# Side-chain swaps in a minibinder against a bacterial dioxygenase domain

The target was a gammaproteobacterial protein containing a prolyl 4-hydroxylase alpha subunit Fe(2+) 2OG dioxygenase domain. The site was a largely hydrophobic surface of β-strands, rich in leucine and phenylalanine and dotted with basic side chains.

The target sequence, possibly a single domain of the protein: MALNVKTRILFYSKRLSIYLVRYPEGHKVVPHVDMVSEGRLYKLNCVLVKPKTGGEFTCEKNVFNLFGRVILFRPDLYQHRVSKIERGNRWLLSFALTQN

The starting binder, 73 residues in three helices: DDDEEFEEEIMKAVQKLLKKRKKKKSPTDEIIDGLELALEVLKIAAKKNKEDPKEVKEYIEQAEEFLEDMKKK

Co-folded model of the target and the binder:
């Protein structure tokens, strides 16, 4: 059952990591905060494919959110979630940017 | 099959754009580079997904405007 989320690491380094992720129908991300041991974590999330229904990202506070397609936020500070994908898949290109 | 083709196209685009990347000295420069890469990949994905060209153009133009404003700082 848990084998439907597909994650591919496109680039990995101390300061920048880039992931391509497919979230399948039925998947959700419960409200959470991404704990970090030191520094600051930014995520720039680029929604390449929106599902037909569901799969909506919400965060307590974003640096910016451009039409739900390009979202910059602090996952280490603010609770965020993704609603259940009711129909379709969600494809995400995610940049994790670490600052000290 | 279709998923694999999409993944390969996105991976190739990201890797090609990363080769053009210069070393950056500020966090703002890294965000700008990421946003530029994200917008180019969004254009590729929208074409693959056969999104309405007018709707794609609209949000891309607003995002590019936002990007240019960030560069002035």
């Amino acid at each position: 059952m848990a084998l439907n989320v597909k994650t591919r690491i496109l680039f990995y380094s101390k300061r920048l990591s880039i992931y391509l992720v497919r979230y399948p129908e039925g998947h959700k991300v419960v409200p959470h905060v991404d704990m970090v041991s030191e520094g600051r974590l930014y995520k720039l999330n680029c929604v390449l494919v929106k599902p037909k229904t569901g799969g909506e990202f919400t965060c307590e506070k974003n640096v910016f959110n451009l039409f739900g397609r390009v979202i910059l936020f602090r996952p280490d500070l603010y609770q965020h979630r993704v609603s259940k994908i009711e129909r379709g898949n969600r494809w995400l290109l995610s940049f994790a940017l670490t600052q000290n | 099959d279709d998923d694999e083709e999409f993944e390969e196209e996105i991976m190739k685009a990201v890797q090609k754009l990363l080769k053009k990347r210069k070393k950056k000295k500020s966090p703002t420069d890294e965000i700008i580079d990421g946003l530029e890469l994200a917008l180019e990949v969004l254009k590729i994905a929208a074409k693959k997904n056969k999104e309405d060209p007018k709707e794609v153009k609209e949000y891309i133009e607003q995002a590019e405007e936002f990007l240019e404003d960030m560069k002035k700082k």

Every structure and binding effect described here came from computation, and none was measured. Each mutant was made from the best design so far, the incumbent, and compared with it.

## 1. G34Y

Gly34, in the binder's second helix, only grazed target Leu44 and Phe95. With tyrosine there, the modelled interaction got much stronger, and the mutant became the incumbent. The ring lay against target Leu16, Phe95 and Leu97. That packing may have helped, but so may simply removing a flexible glycine from a helix.

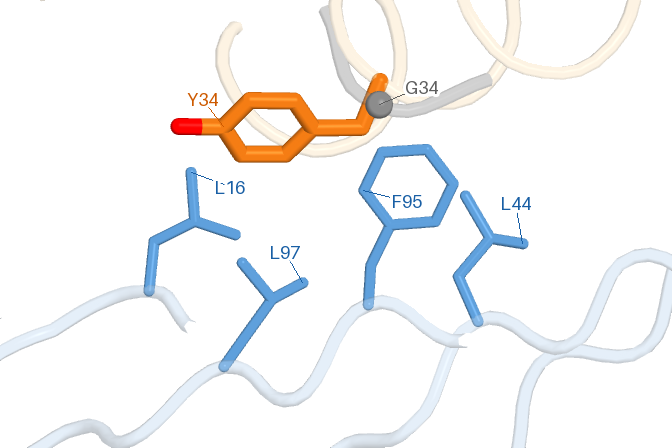
G34Y, with the old residue in gray, the new one in orange, and target Leu16, Leu44, Phe95 and Leu97 in blue. The close-ups each come from a single predicted structure, whose polar contacts are dashed; the description keeps to bonds found in a majority of the models.

## 2. E30Q

A turn earlier, binder Glu30 formed a salt bridge with target Arg15. Swapping it for glutamine was predicted to destabilize the complex severely, so the incumbent stayed. Gln30 found no lasting partner on the target. Since the two side chains are similar in size, the missing charge was the likely cause.

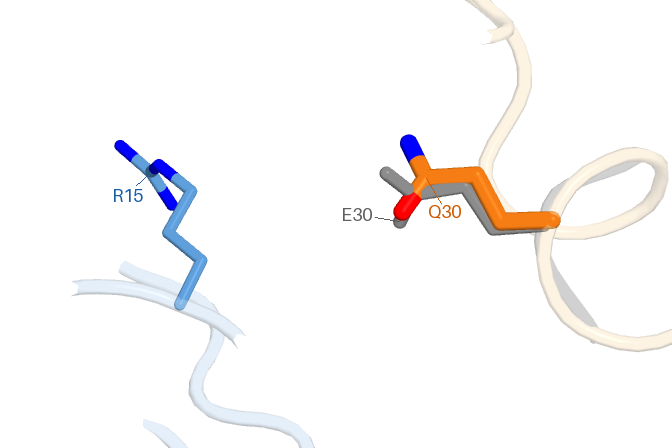
E30Q beside target Arg15.

## 3. A38S

Binder Ala38, also in helix 2, rested on target Cys46 and Phe95. Serine was predicted to be beneficial and was carried forward. It touched target Cys46 and Val70, while binder Ile31 reached target Phe64 and binder Leu35 moved from that residue to target Leu66 and Val70. No hydrogen bond to the target appeared, so the gain may have come from a better-seated helix.

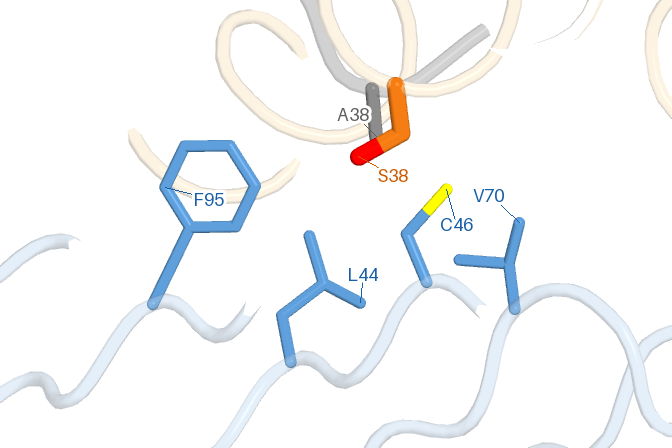
A38S among target Leu44, Cys46, Val70 and Phe95.

## 4. N49Y

This swap put tyrosine at the end of helix 2, where binder Asn49 leaned on target Val49. Predicted binding was much weaker, and asparagine was retained. Tyr49 reached target Trp91 as well as Val49, and binder Glu51 gained a hydrogen bond to the backbone of target Lys50. However, binder Phe6, Ile10 and Val14 lost target Val49, Leu48 and Leu93, respectively. The bulky ring probably made its contacts at the expense of helix 1.

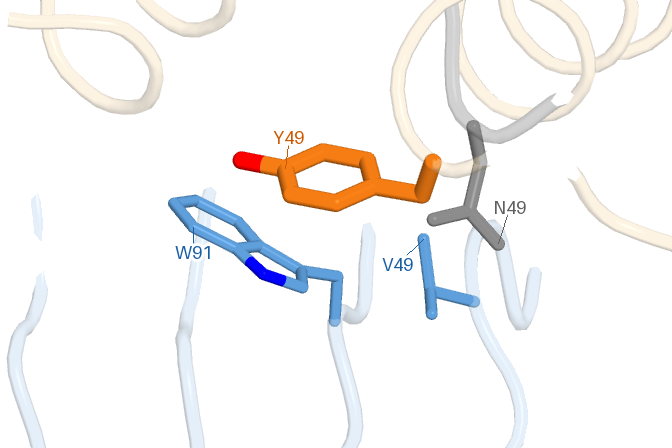
N49Y with target Val49 and Trp91.

## 5. F6Y

In helix 1, binder Phe6 sat against target Val49 and Trp91. Adding a hydroxyl to make tyrosine was predicted to be strongly deleterious, and the mutant was dropped. Tyr6 kept only Trp91, and the losses elsewhere included the salt bridge from binder Asp3 to target Arg22. This hydrophobic spot seemed to accommodate a longer, polar-tipped ring poorly.

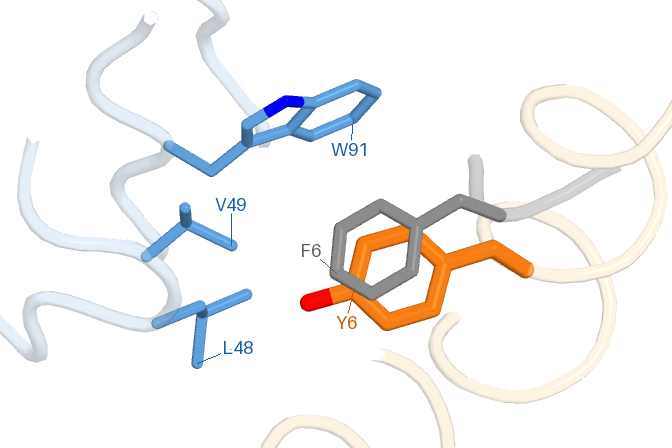
F6Y near target Leu48, Val49 and Trp91.

## 6. F6V, V14S and E51R

Three binder residues changed together: Phe6, which contacted target Val49 and Trp91; Val14, which met target Leu10 and Leu93; and the loop residue Glu51, paired with target Arg69. The modelled interaction got far weaker, leaving the incumbent in place. The binder could not be positioned reliably, so no new contacts could be read. Reduced hydrophobic packing and a reversed charge were both plausible causes, but could not be separated.

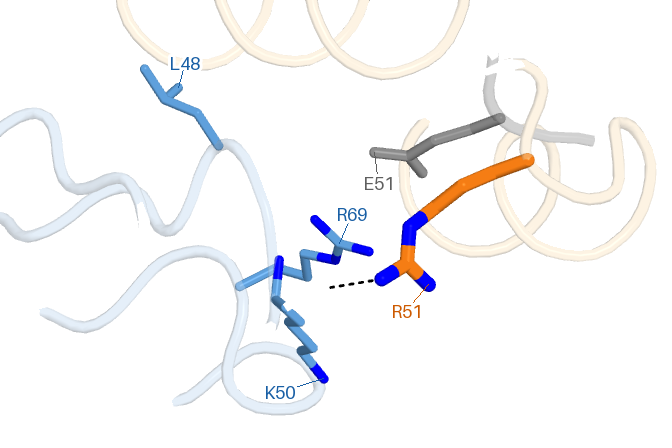
E51R with target Leu48, Lys50 and Arg69.

## 7. E7D

Binder Glu7, in helix 1, formed salt bridges with target Lys6 and Arg8 and lay across Leu20 and Trp91. Shortening it to aspartate was predicted to destabilize the complex greatly, and glutamate stayed. Asp7 nevertheless kept all those partners, and elsewhere only the contact of binder Ser38 with target Val70 disappeared. The shorter reach may have strained the fit, but the contacts did not explain so large a loss.

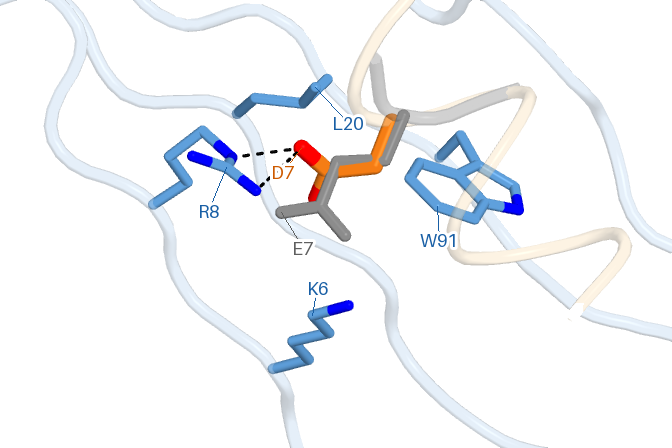
E7D among target Lys6, Arg8, Leu20 and Trp91.

## 8. I10W, M11Q and L37I

In helix 1, binder Ile10 touched target Leu20 and Leu48, and its neighbour Met11 touched target Arg8 and Leu10; in helix 2, Leu37 met target Phe95. With all three swapped, predicted binding was far weaker, and none was kept. No trustworthy bound arrangement emerged. Crowding by tryptophan was a reasonable suspect, though the other swaps could have contributed.

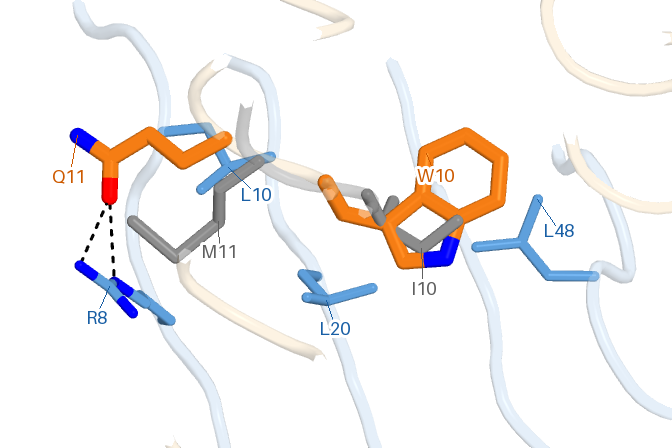
M11Q and I10W with target Arg8, Leu10, Leu20 and Leu48.

## 9. F66N

From helix 3, binder Phe66 covered target Phe64 and Leu66. Asparagine in its place was predicted to be highly deleterious, so the incumbent held. Asn66 retained only Phe64. Binder Ile31 also lost target Phe64, and binder Leu35 traded target Leu66 and Val70 for Leu44, suggesting that the ring had supported a hydrophobic cluster involving helix 2.

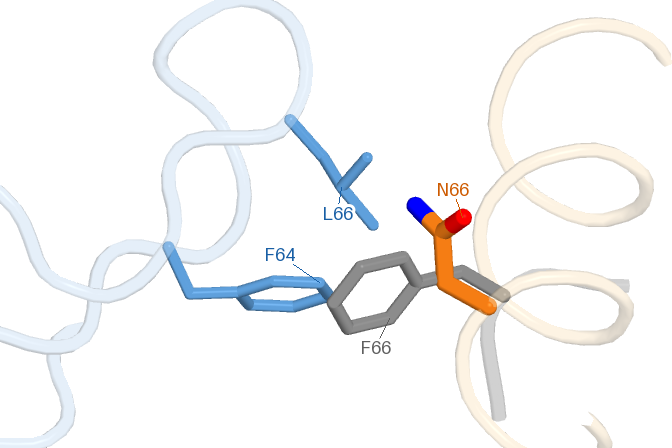
F66N beside target Phe64 and Leu66.

## 10. Y34A

Binder Tyr34, lying against target Leu16, Phe95 and Leu97, was cut back to alanine. The modelled interaction got stronger, and this mutant took over as incumbent. Ala34 kept only Phe95, while binder Ile31 and Asn49 lost target Phe64 and Val49, respectively, so the contacts did not account for the gain. Alanine favors helices more than tyrosine does, and far more than glycine, so the earlier benefit here may have owed more to a steadier helix than to the ring.

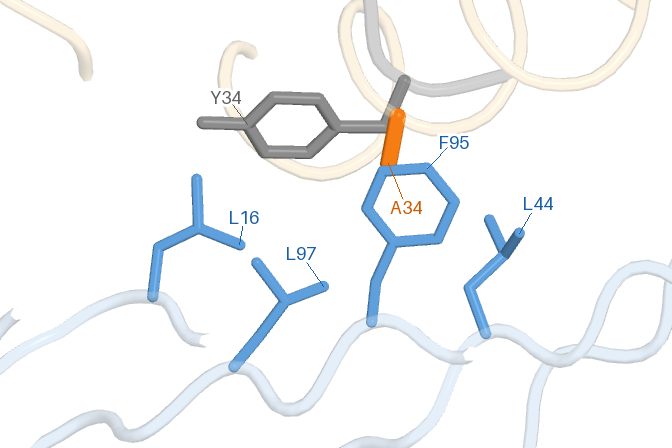
Y34A among target Leu16, Leu44, Phe95 and Leu97.

## 11. D3E

Near the binder's N-terminus, Asp3 paired with target Arg22 and touched Trp91. Lengthening it to glutamate was predicted to be neutral, and the incumbent was unchanged. Glu3 preserved both interactions and added some packing against Arg22. Either acid apparently served here.

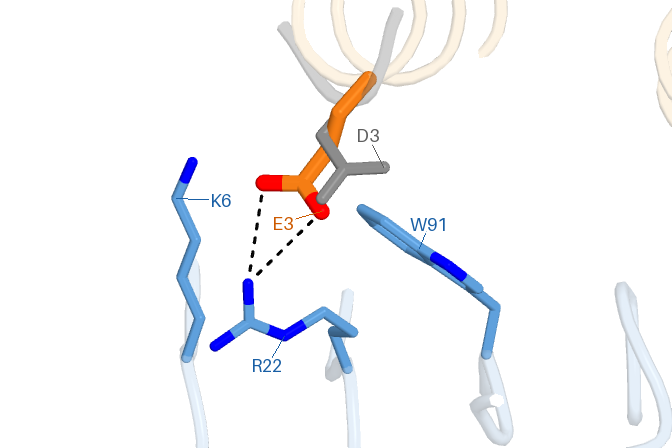
D3E with target Lys6, Arg22 and Trp91.

## 12. F6L, S26T and Y59R

Binder Phe6 now contacted target Leu48, Val49 and Trp91. Binder Ser26, in a loop, had no regular target partner, while Tyr59 in helix 3 lay on target Phe67 and Arg69. Together the swaps were predicted to destabilize the complex markedly, and they were discarded. Leu6 held only Trp91, and Arg59 kept Phe67 but brought its positive charge close to target Arg69. The salt bridge from binder Asp3 to target Arg22 also broke. Poorer packing, charge repulsion or both could have been responsible.

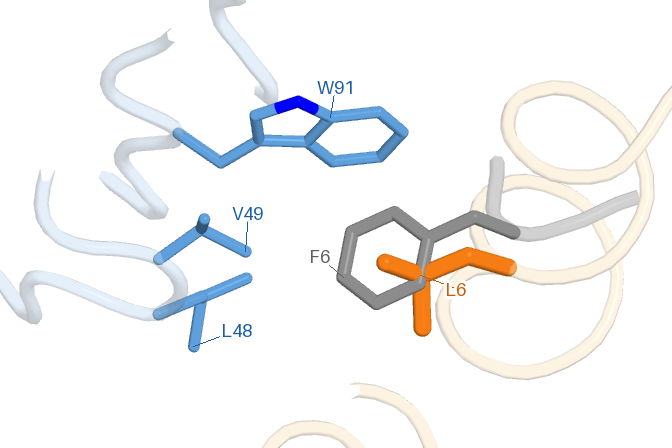
F6L near target Leu48, Val49 and Trp91.

## 13. K24N

Binder Lys24 sat in the loop between the first two helices, without a persistent target contact. Predicted binding was essentially unchanged with asparagine, which was not adopted. Asn24 did not engage the target either, which probably explained the indifference.

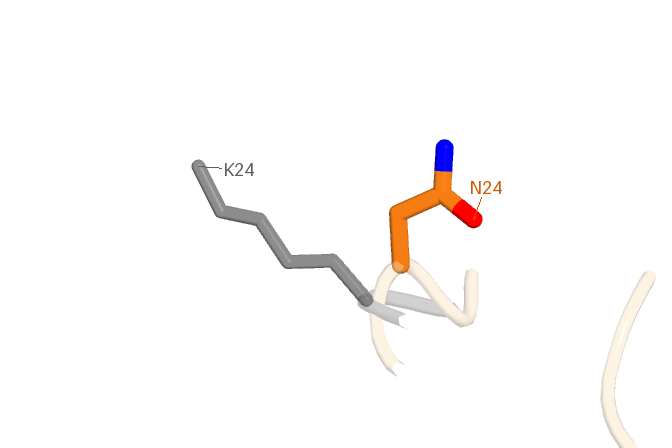
K24N, with no target residue near enough to be drawn.

## 14. A45S

Late in helix 2, binder Ala45 rested against target Leu48. Serine left the modelled interaction about as strong as before, so alanine remained. Ser45 kept the packing and added a hydrogen bond to the Leu48 backbone. That bond may only have repaid the cost of taking a hydroxyl out of water.

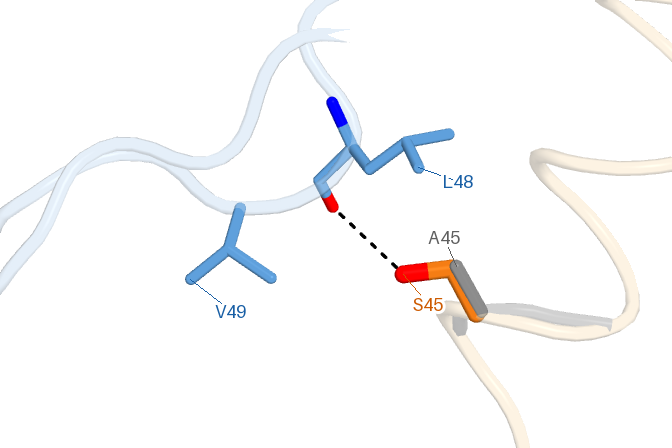
A45S beside target Leu48 and Val49.

## 15. D3E, K25P and L37T

This mutant altered binder Asp3, which engaged target Arg22 and Trp91; the loop residue Lys25, which brushed target Arg15; and Leu37 in helix 2, which met target Phe95. The combination was predicted to stabilize the complex and became the incumbent.

Glu3 formed salt bridges with target Lys6 and Arg22, the Pro25 backbone hydrogen-bonded to target Arg15, and Thr37 stayed on Phe95. Packing shifted too: binder Ile10 replaced Val14 and Val41 on target Leu93, and binder Arg21 reached target Leu16. Proline may have stiffened the loop usefully. D3E alone had been neutral, but no single swap could be credited.

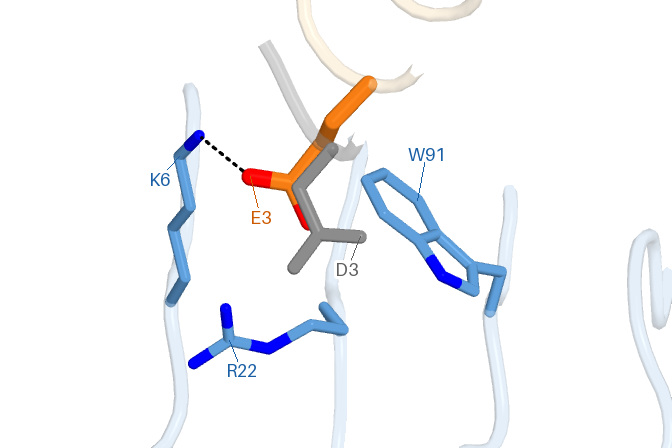
D3E among target Lys6, Arg22 and Trp91.

## 16. V14I, L17A and S38L

In helix 1, binder Val14 contacted target Leu10 and Ile18, and binder Leu17 skimmed target Ile18 and Phe95. Binder Ser38 sat against target Cys46 and Val70. Swapping all three made predicted binding much weaker, and the incumbent stood. The binder's placement was too uncertain to interpret. Leucine may have been too large for a position that had accepted alanine and serine, although that swap was not isolated.

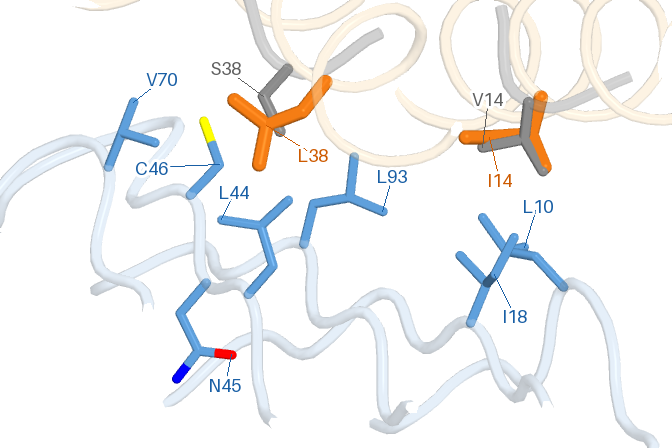
S38L and V14I with target residues including Leu10, Ile18, Cys46, Val70 and Leu93.

## 17. F6V, E7D and L18W

These swaps all fell in binder helix 1. Phe6 lay on target Leu48, Val49 and Trp91, Glu7 paired with target Lys6 and Arg8, and Leu18 touched target Phe11. The set was predicted to be severely deleterious and went no further. Trp18 spread over target Phe11, Leu16, Ile18 and Phe95, but Val6 had no stable contact and Asp7 lost the salt bridges. Whatever the tryptophan contributed, it apparently could not offset changes at two positions already seen to be sensitive.

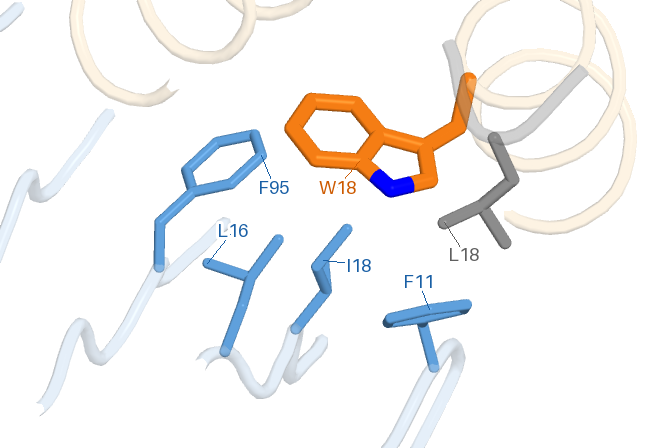
L18W among target Phe11, Leu16, Ile18 and Phe95.

## 18. L17A

Binder Leu17, in only glancing contact with target Ile18 and Phe95, was swapped for alanine on its own. The change was predicted to be neutral and was not retained. Ala17 no longer engaged the target, and binder Val14 and Val41 took over target Leu93 from binder Ile10. The leucine seemed dispensable, pointing to V14I, S38L or the combination as the trouble in mutant 16.

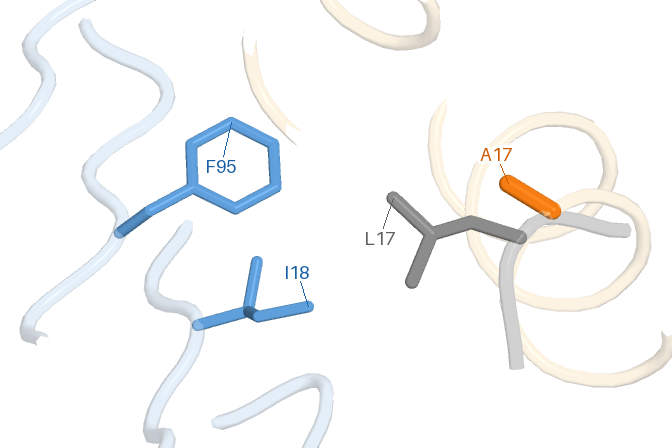
L17A near target Ile18 and Phe95.

## The final design

The best design overall was mutant 15, which differed from the start by D3E, K25P, G34A, L37T and A38S. Its predicted binding was far stronger than the starting binder's, and its interface was modelled with confidence.

Its sequence: DDEEEFEEEIMKAVQKLLKKRKKKPSPTDEIIDALETSLEVLKIAAKKNKEDPKEVKEYIEQAEEFLEDMKKK

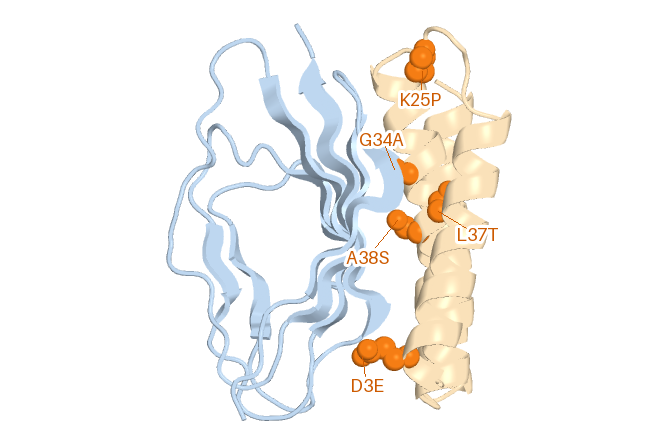
The final complex, with the target in pale blue, the binder in pale orange, and side chains that differ from the start as orange spheres.

## What this target wants from a binder

The predictions favored a hydrophobic helical face, with acids placed to meet the target's basic residues. In binder helix 1, that meant phenylalanine at position 6 against target Leu48, Val49 and Trp91, followed by nonpolar side chains at 10, 11, 14 and 18. Glutamate was preferred to aspartate at 7, facing target Lys6 and Arg8, whereas either acid served at 3. Glutamate was also preferred to glutamine at 30, although in the final model it lay on target Leu97 instead of pairing with Arg15.

Along helix 2, the predictions favored small residues at 34 and 38: alanine against target Leu44 and Phe95, and serine against Cys46 and Val70. Binder Val41, Leu42 and Ala45 gathered around target Leu48. Beyond them, binder Glu51 paired with target Arg69, and the aromatic Tyr59 and Phe66 of helix 3 covered target Phe67, Phe64 and Leu66.

The predictions disfavored glycine at binder position 34, tyrosine at 6 or 49, and asparagine at 66. Less certainly, because the swaps came in groups, they argued against smaller side chains at 6, bulk at 10 or 38, and positive charge near target Arg69. Preserving the fit of the helices seemed to matter more than adding contacts at any one residue.